Student: The target is a MoaD/ThiS family protein from a Desulfurococcaceae archaeon: MVKVRVTYIGSLADVLGLHTEVIEISSDNAVITVGELIKFLCLTRPSFKTFMGSVPLLHVFIDDKEASASDTLKEGDKVTLMPPLYEGG

The starting minibinder is: HNNFFGKALSKKDKRAIRSAIVKILQRFEDEFDGISNKEYKQLIKLLKKAEKKLKKAAKKSSPKKAKKRIKKVADKEYKKIKKEFKKLIKKNKQ

This is the structural model for those sequences.
């Protein structure tokens, strides 16, 4: 079981109605990845799932370093979810 | 066919801009306890203005210099946003 603080940037916070929360995740494996966190949010927060369908990708940060889906989370990590910055042509 | 936007932002430049924005946000989260959802929305509006300036800074620079210029502009924007944000939270507490 791992507790992480998740912060939602911009329109993602509007959609969810909050800008930050502590997420507790458990897995049969000892290791929890960014991908598993995203899947958990999609399964447990319908607005998050809908939002993910509306954007081409979501940028994830562990502390201030951009992470991939395979990167692992540890207890107390700060995870920031950032929709794409560039919206123009 | 001309590119109306001039120099396109590289993936590396876009990553540096994203990292700069996240770092600014995290500094505010560390410095200000209990940022409300309303205050957070105001902070995000200020961060969107900073993003525009970071994009402009990256487009003016050679690829080698873009990362340094993004960092310099981000530091200036952080100080500016901090001043504005302090005024906003002071008003909310009166």
């Amino acid at each position: 079981m791992v507790k992480v603080r998740v912060t939602y940037i911009g329109s993602l916070a509007d959609v969810l109605g909050l800008h930050t929360e502590v997420i507790e995740i458990s897995s049969d494996n000892a290791v929890i990845t960014v991908g598993e966190l995203i899947k958990f949010l999609c399964l447990t927060r319908p607005s998050f799932k809908t939002f993910m369908g509306s954007v081409p990708l979501l940028h994830v940060f562990i502390d201030d370093k951009e992470a991939s889906a395979s990167d692992t989370l540890k207890e107390g990590d700060k995870v920031t979810l950032m929709p794409p910055l560039y919206e123009g042509g | 066919h001309n590119n109306f936007f001039g120099k396109a932002l590289s993936k590396k430049d876009k990553r540096a801009i994203r990292s700069a924005i996240v770092k600014i946000l995290q500094r505010f989260e560390d410095e200000f306890d209990g940022i409300s959802n309303k205050e957070y929305k105001q902070l995000i509006k200020l961060l969107k203005k900073a993003e525009k300036k970071l994009k402009k800074a990256a487009k003016k620079s050679s690829p080698k210099k873009a990362k340094k210029r993004i960092k310099k502009v981000a530091d200036k924007e952080y100080k500016k946003i901090k001043k504005e944000f302090k005024k906003l939270i002071k008003k909310n507490k009166q």

Where do they meet?

Tutor: Binder helix 1 crosses the target's strands at Ile9, His59, Phe61, Thr80 and Met82, beside acidic Asp63, Asp64 and Glu66. Helix 2 reaches the target's Ala13, His19 and Leu85. All structures and changes in binding here are computed, not measured.

Student: In the first trial, does Arg18His/Ile35Val/Ser36Phe/Glu51Asp weaken the interaction?

Tutor: Yes, the predicted weakening is large. Binder Arg18 originally hydrogen-bonds to target His59, pairs with Glu66 and lies against Phe61, Met82 and Leu85. Histidine is shorter and mostly uncharged, but with four swaps and no reliable placement on the target, the cause is uncertain.

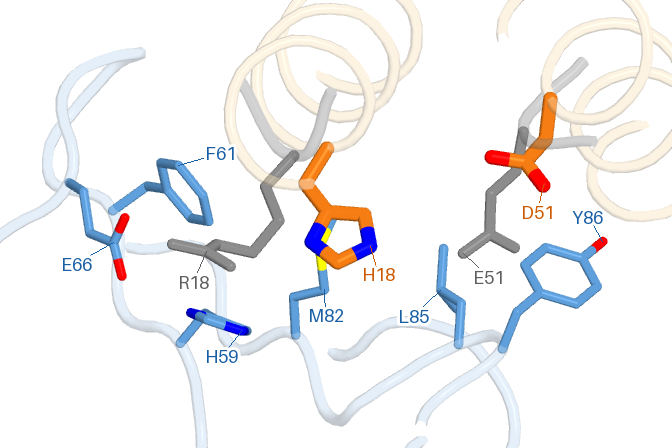
Arg18His and Glu51Asp near target His59, Glu66 and Leu85, with old side chains gray, new ones orange and target residues blue. These views use one predicted model apiece and draw its polar contacts as dashes; the text counts only contacts that most of the models share.

Student: Is the Arg15Met/Lys55Glu variant a stronger binder?

Tutor: No, it's predicted to bind about as well. Position 15 grazes target Glu66 either way. Glu55, in helix 2, exchanges lysine's hydrogen bond to the target's Leu85 backbone for one to Tyr86.

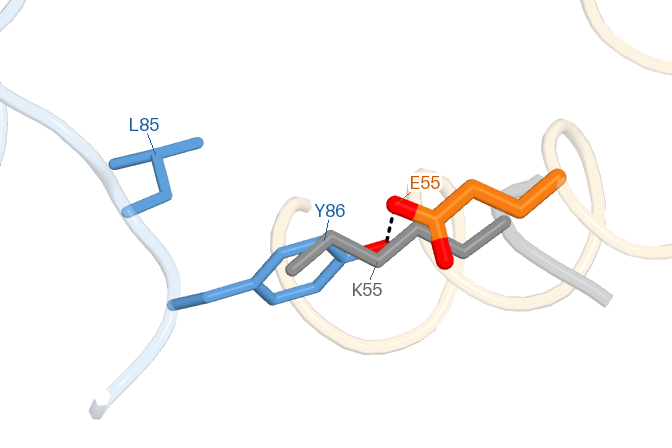
Lys55Glu beside target Leu85 and Tyr86.

Student: Tell me what Val22Ala/Lys55Arg does to affinity.

Tutor: It lowers predicted affinity. Alanine at 22 keeps target Phe61 but loses Thr80, and Arg55 keeps Tyr86 but loses Leu85. Thinner packing in helix 1 may be responsible, though neither swap is isolated.

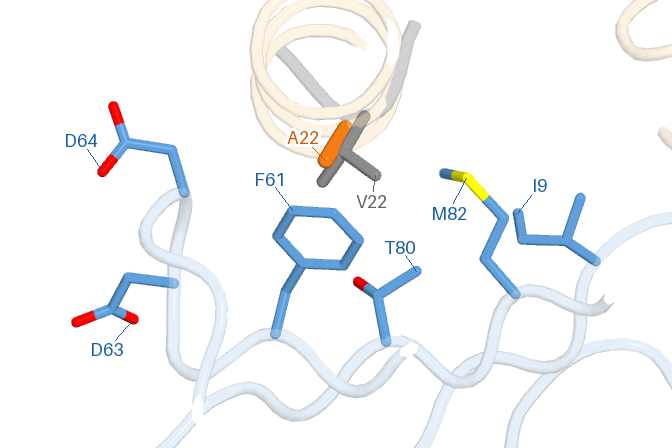
Val22Ala beside target Phe61 and Thr80.

Student: What's your best estimate for Arg18Glu/Lys23Asp?

Tutor: It weakens binding, by this estimate, and leaves the pose uncertain. Two positive side chains turn negative where they faced target Glu66 and Asp64, so repulsion is plausible.

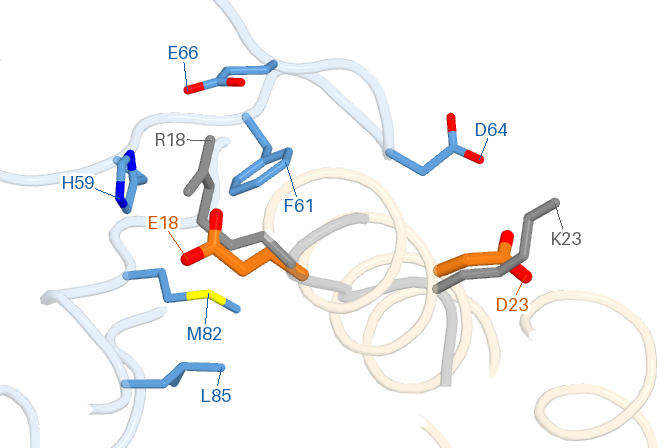
Arg18Glu and Lys23Asp with target His59, Asp64 and Glu66.

Student: Is binding lost with Ile21Val/Tyr40Thr?

Tutor: Yes, predicted binding declines sharply, with no dependable pose. Binder Ile21 rests on target Met82, while Tyr40 in helix 2 covers Ala13 and His19 and hydrogen-bonds to the Tyr8 backbone. Both replacements have less reach.

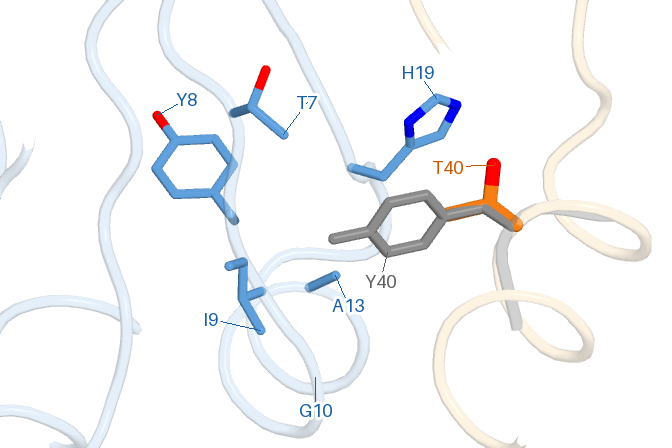
Tyr40Thr, overlaid on the earlier design's pose, near target Tyr8, Ala13 and His19.

Student: Does Phe5His/Lys55Phe weaken the interaction?

Tutor: No, it's essentially unaffected in the prediction. Loop position 5 makes no lasting target contact. Phe55 gives up target Leu85 but keeps Tyr86, which binder Glu51 now also engages, perhaps compensating.

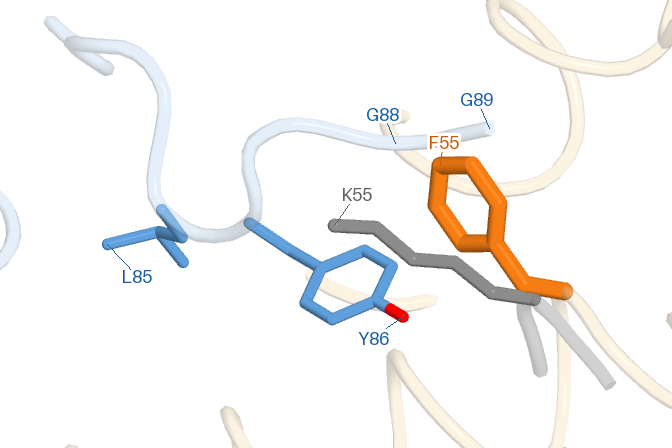
Lys55Phe beside target Leu85 and Tyr86.

Student: Is Ile21Val alone a stronger binder?

Tutor: No, modelled binding is about the same. Valine still reaches target Met82. That points to Tyr40Thr as the likely source of the paired swaps' loss.

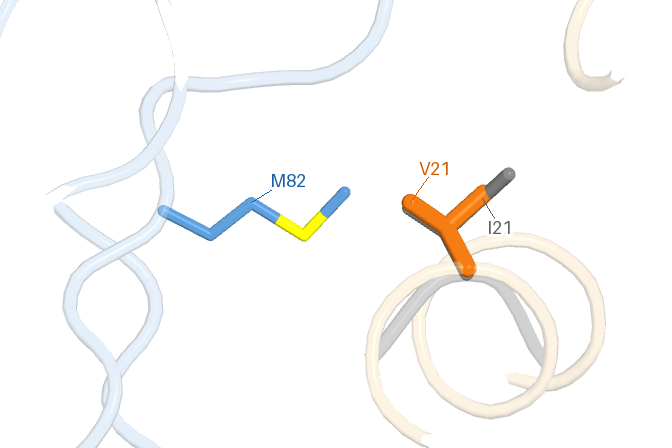
Ile21Val beside target Met82.

Student: Tell me what Arg18Ser does to affinity.

Tutor: It lowers computed affinity. Serine still touches target Phe61 and Met82, but loses His59, Leu85 and the Glu66 salt bridge. This lone swap suggests that arginine's length and charge matter here.

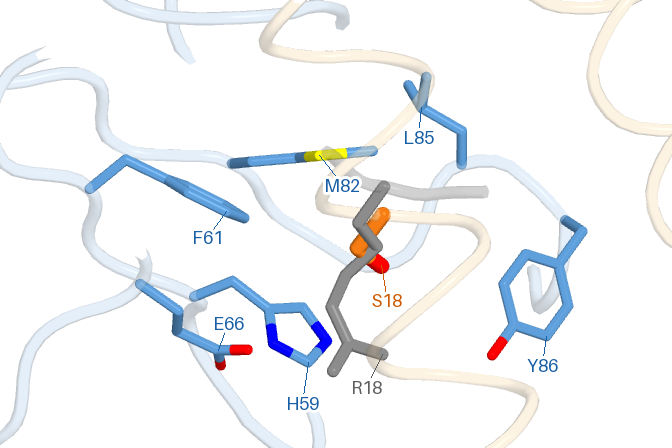
Arg18Ser among target His59, Phe61, Glu66 and Met82.

Student: Would you estimate that Arg15Gln/Lys55Phe strengthens, weakens or preserves binding?

Tutor: It preserves it, by this estimate. Gln15 settles against target Glu66, and Phe55 again keeps only Tyr86. Both positions seem tolerant, and the starting design remains the running best.

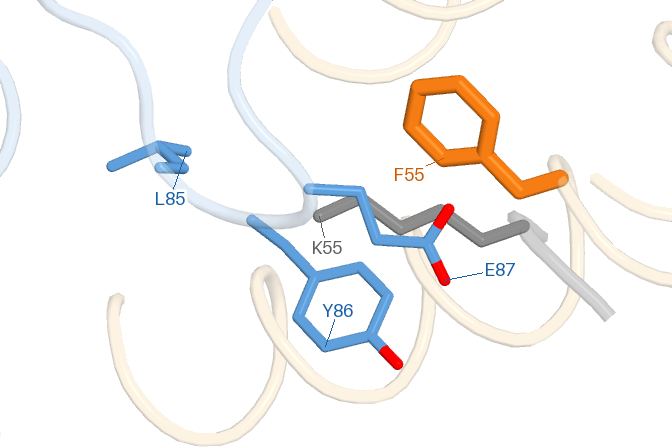
Lys55Phe near target Leu85, Tyr86 and Glu87.

Student: Is binding lost with Asn37Met?

Tutor: No, the prediction is a gain, making this the running best. Asn37, in helix 2, hydrogen-bonded to target His19 and the Gly17 backbone. Methionine instead spreads across Ala13, Gly17, Leu18 and His19. Covering that patch with a flexible, nonpolar chain apparently outweighs the lost bonds.

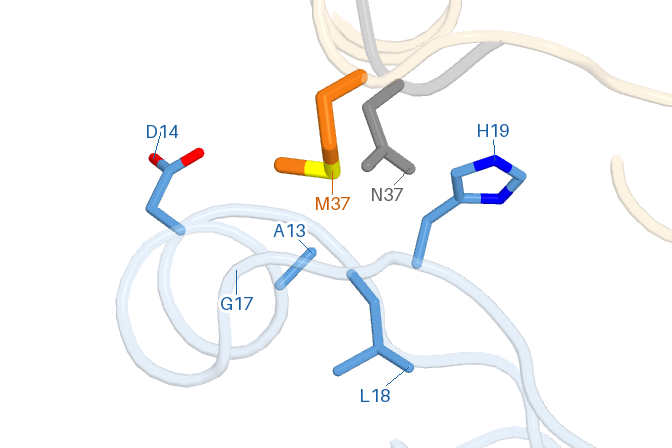
Asn37Met beside target Ala13, Gly17, Leu18 and His19.

Student: On that design, does Lys23Arg/Glu51Tyr weaken the interaction?

Tutor: No, the modelled interaction tightens, and both swaps join the running best. Lys23 only brushed target Asp64, whereas arginine forms a salt bridge with it. Glu51 had only a glancing contact with target Tyr86, whereas tyrosine's ring lies against both Leu85 and Tyr86. Either swap could contribute.

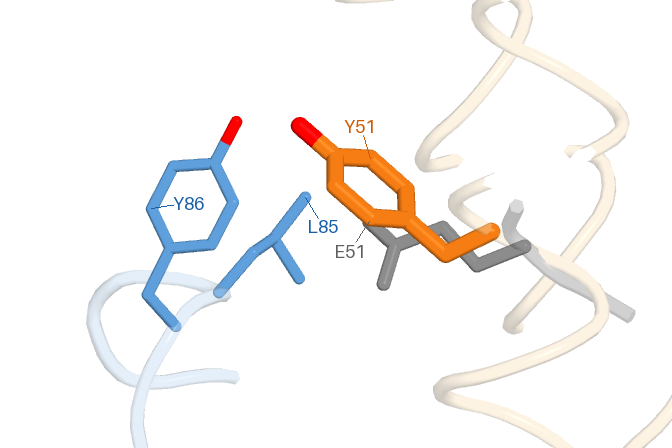
Glu51Tyr beside target Leu85 and Tyr86.

Student: Is the Arg18Ser/Ile35Asn variant a stronger binder?

Tutor: No, it's predicted to be much weaker. Ser18 retains only target Phe61. In the binder's loop, Asn35 keeps the backbone hydrogen bond to target His19 but loses isoleucine's packing there, which may compound the loss of arginine.

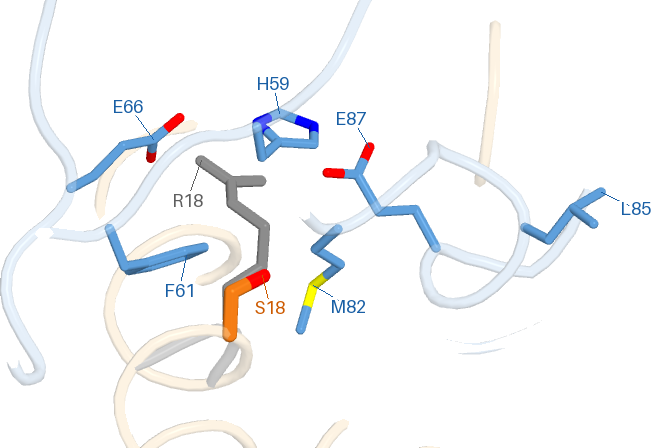
Arg18Ser near target His59, Phe61, Glu66 and Met82.

Student: Tell me what Gln26Asn/Asp30Glu/Lys41Arg/Ile89Leu does to affinity.

Tutor: It raises predicted affinity, so all four enter the running best. Arg41 in helix 2 forms a salt bridge with target Asp14, which lysine hardly reached. Asn26 keeps the hydrogen bond to the target's Asp63 backbone, Glu30 loses the salt bridge to target Lys78, and position 89 in helix 3 has no stable contact. The new bridge is a plausible but unproven explanation.

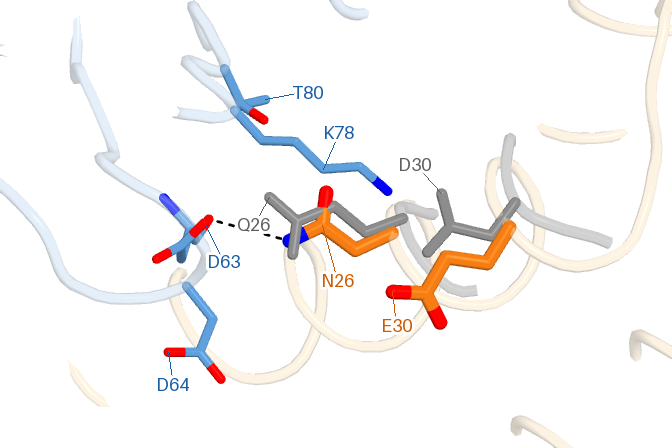
Gln26Asn and Asp30Glu near target Asp63, Asp64 and Lys78.

Student: And your best estimate for Val22Gln/Arg23Leu?

Tutor: It weakens binding, by this estimate. Gln22 keeps its packing and adds hydrogen bonds to target Thr80 and the Asp63 backbone. But Leu23 cannot pair with target Asp64, and binder Ser19 and Asn26 lose their bonds to that loop. The new bonds seemingly don't repay those losses.

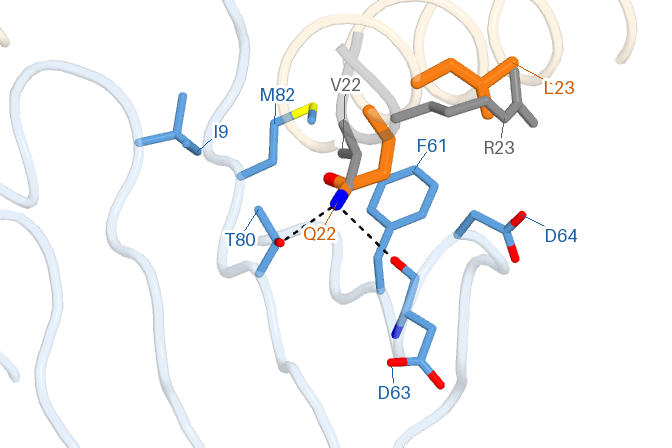
Val22Gln and Arg23Leu near target Phe61, Asp63, Asp64 and Thr80.

Student: Is binding lost with Glu29Asp/Ile35Val/Met37Gly/Tyr40Asn?

Tutor: Yes, computed binding falls steeply. All four side chains shrink. Asp29 loses the hydrogen bond to target Thr7, and Val35 loses its backbone bond to His19. Gly37 leaves methionine's patch, while Asn40 bonds to target His19 but drops Tyr8 and Ala13. The damage may well be shared.

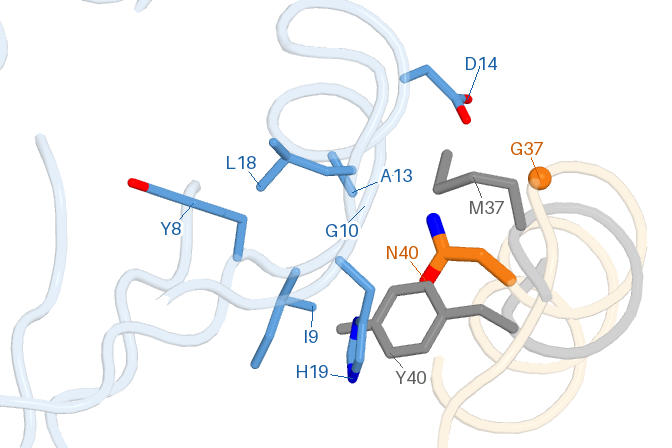
Tyr40Asn and Met37Gly near target Tyr8, Ala13, Leu18 and His19.

Student: Does Arg15Ala/Val22Thr/Ile35Glu/Ile44Glu weaken the interaction?

Tutor: Yes, greatly, in the prediction. Ala15 loses target Glu66, while Thr22 and Glu35 keep their predecessors' contacts with more polar side chains. Glu44 gains a hydrogen bond to the target's Gly10 backbone but sits near Asp14. Repulsion and the cost of burying polar groups could both contribute.

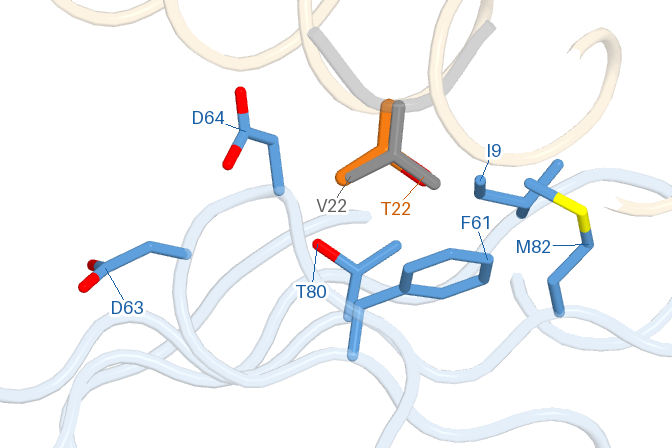
Val22Thr beside target Phe61 and Thr80.

Student: Which design is best overall?

Tutor: The one carrying Lys23Arg/Gln26Asn/Asp30Glu/Asn37Met/Lys41Arg/Glu51Tyr/Ile89Leu, with a confidently modelled interface and far better predicted binding than the start: HNNFFGKALSKKDKRAIRSAIVRILNRFEEEFDGISMKEYRQLIKLLKKAYKKLKKAAKKSSPKKAKKRIKKVADKEYKKIKKEFKKLLKKNKQ

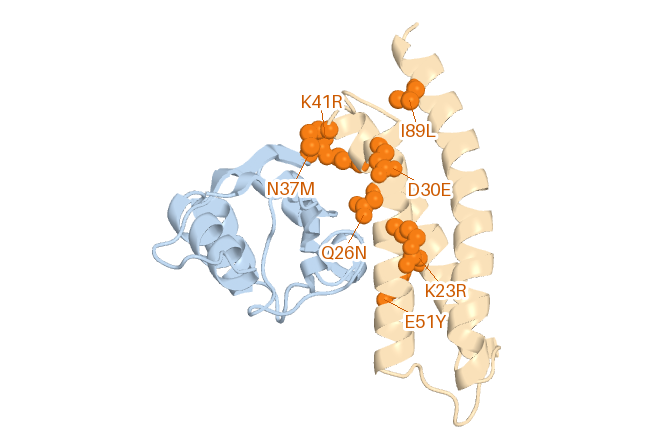
The final complex, with the target pale blue, the binder pale orange and side chains that differ from the start as orange spheres.

Student: So what does this target want from a binder?

Tutor: The predictions favor long, positive Arg18 reaching target His59 and Glu66, beside nonpolar residues at 21 and 22 over Met82 and Phe61. They also favor covering the target's Ala13 and His19 patch with Met37 and probably aromatic Tyr40, with Ile35 alongside. Glu29 and Asn26 supply hydrogen bonds to target Thr7 and Asp63. Arginines at 23 and 41 suit target Asp64 and Asp14, though each arrived with other swaps.

Binder positions 15 and 55 appear flexible, and 21 accepts valine. The predictions disfavor shortening Arg18 and, from combined swaps only, shrinking positions 22, 37 or 40 or placing acids beside the target's acidic residues.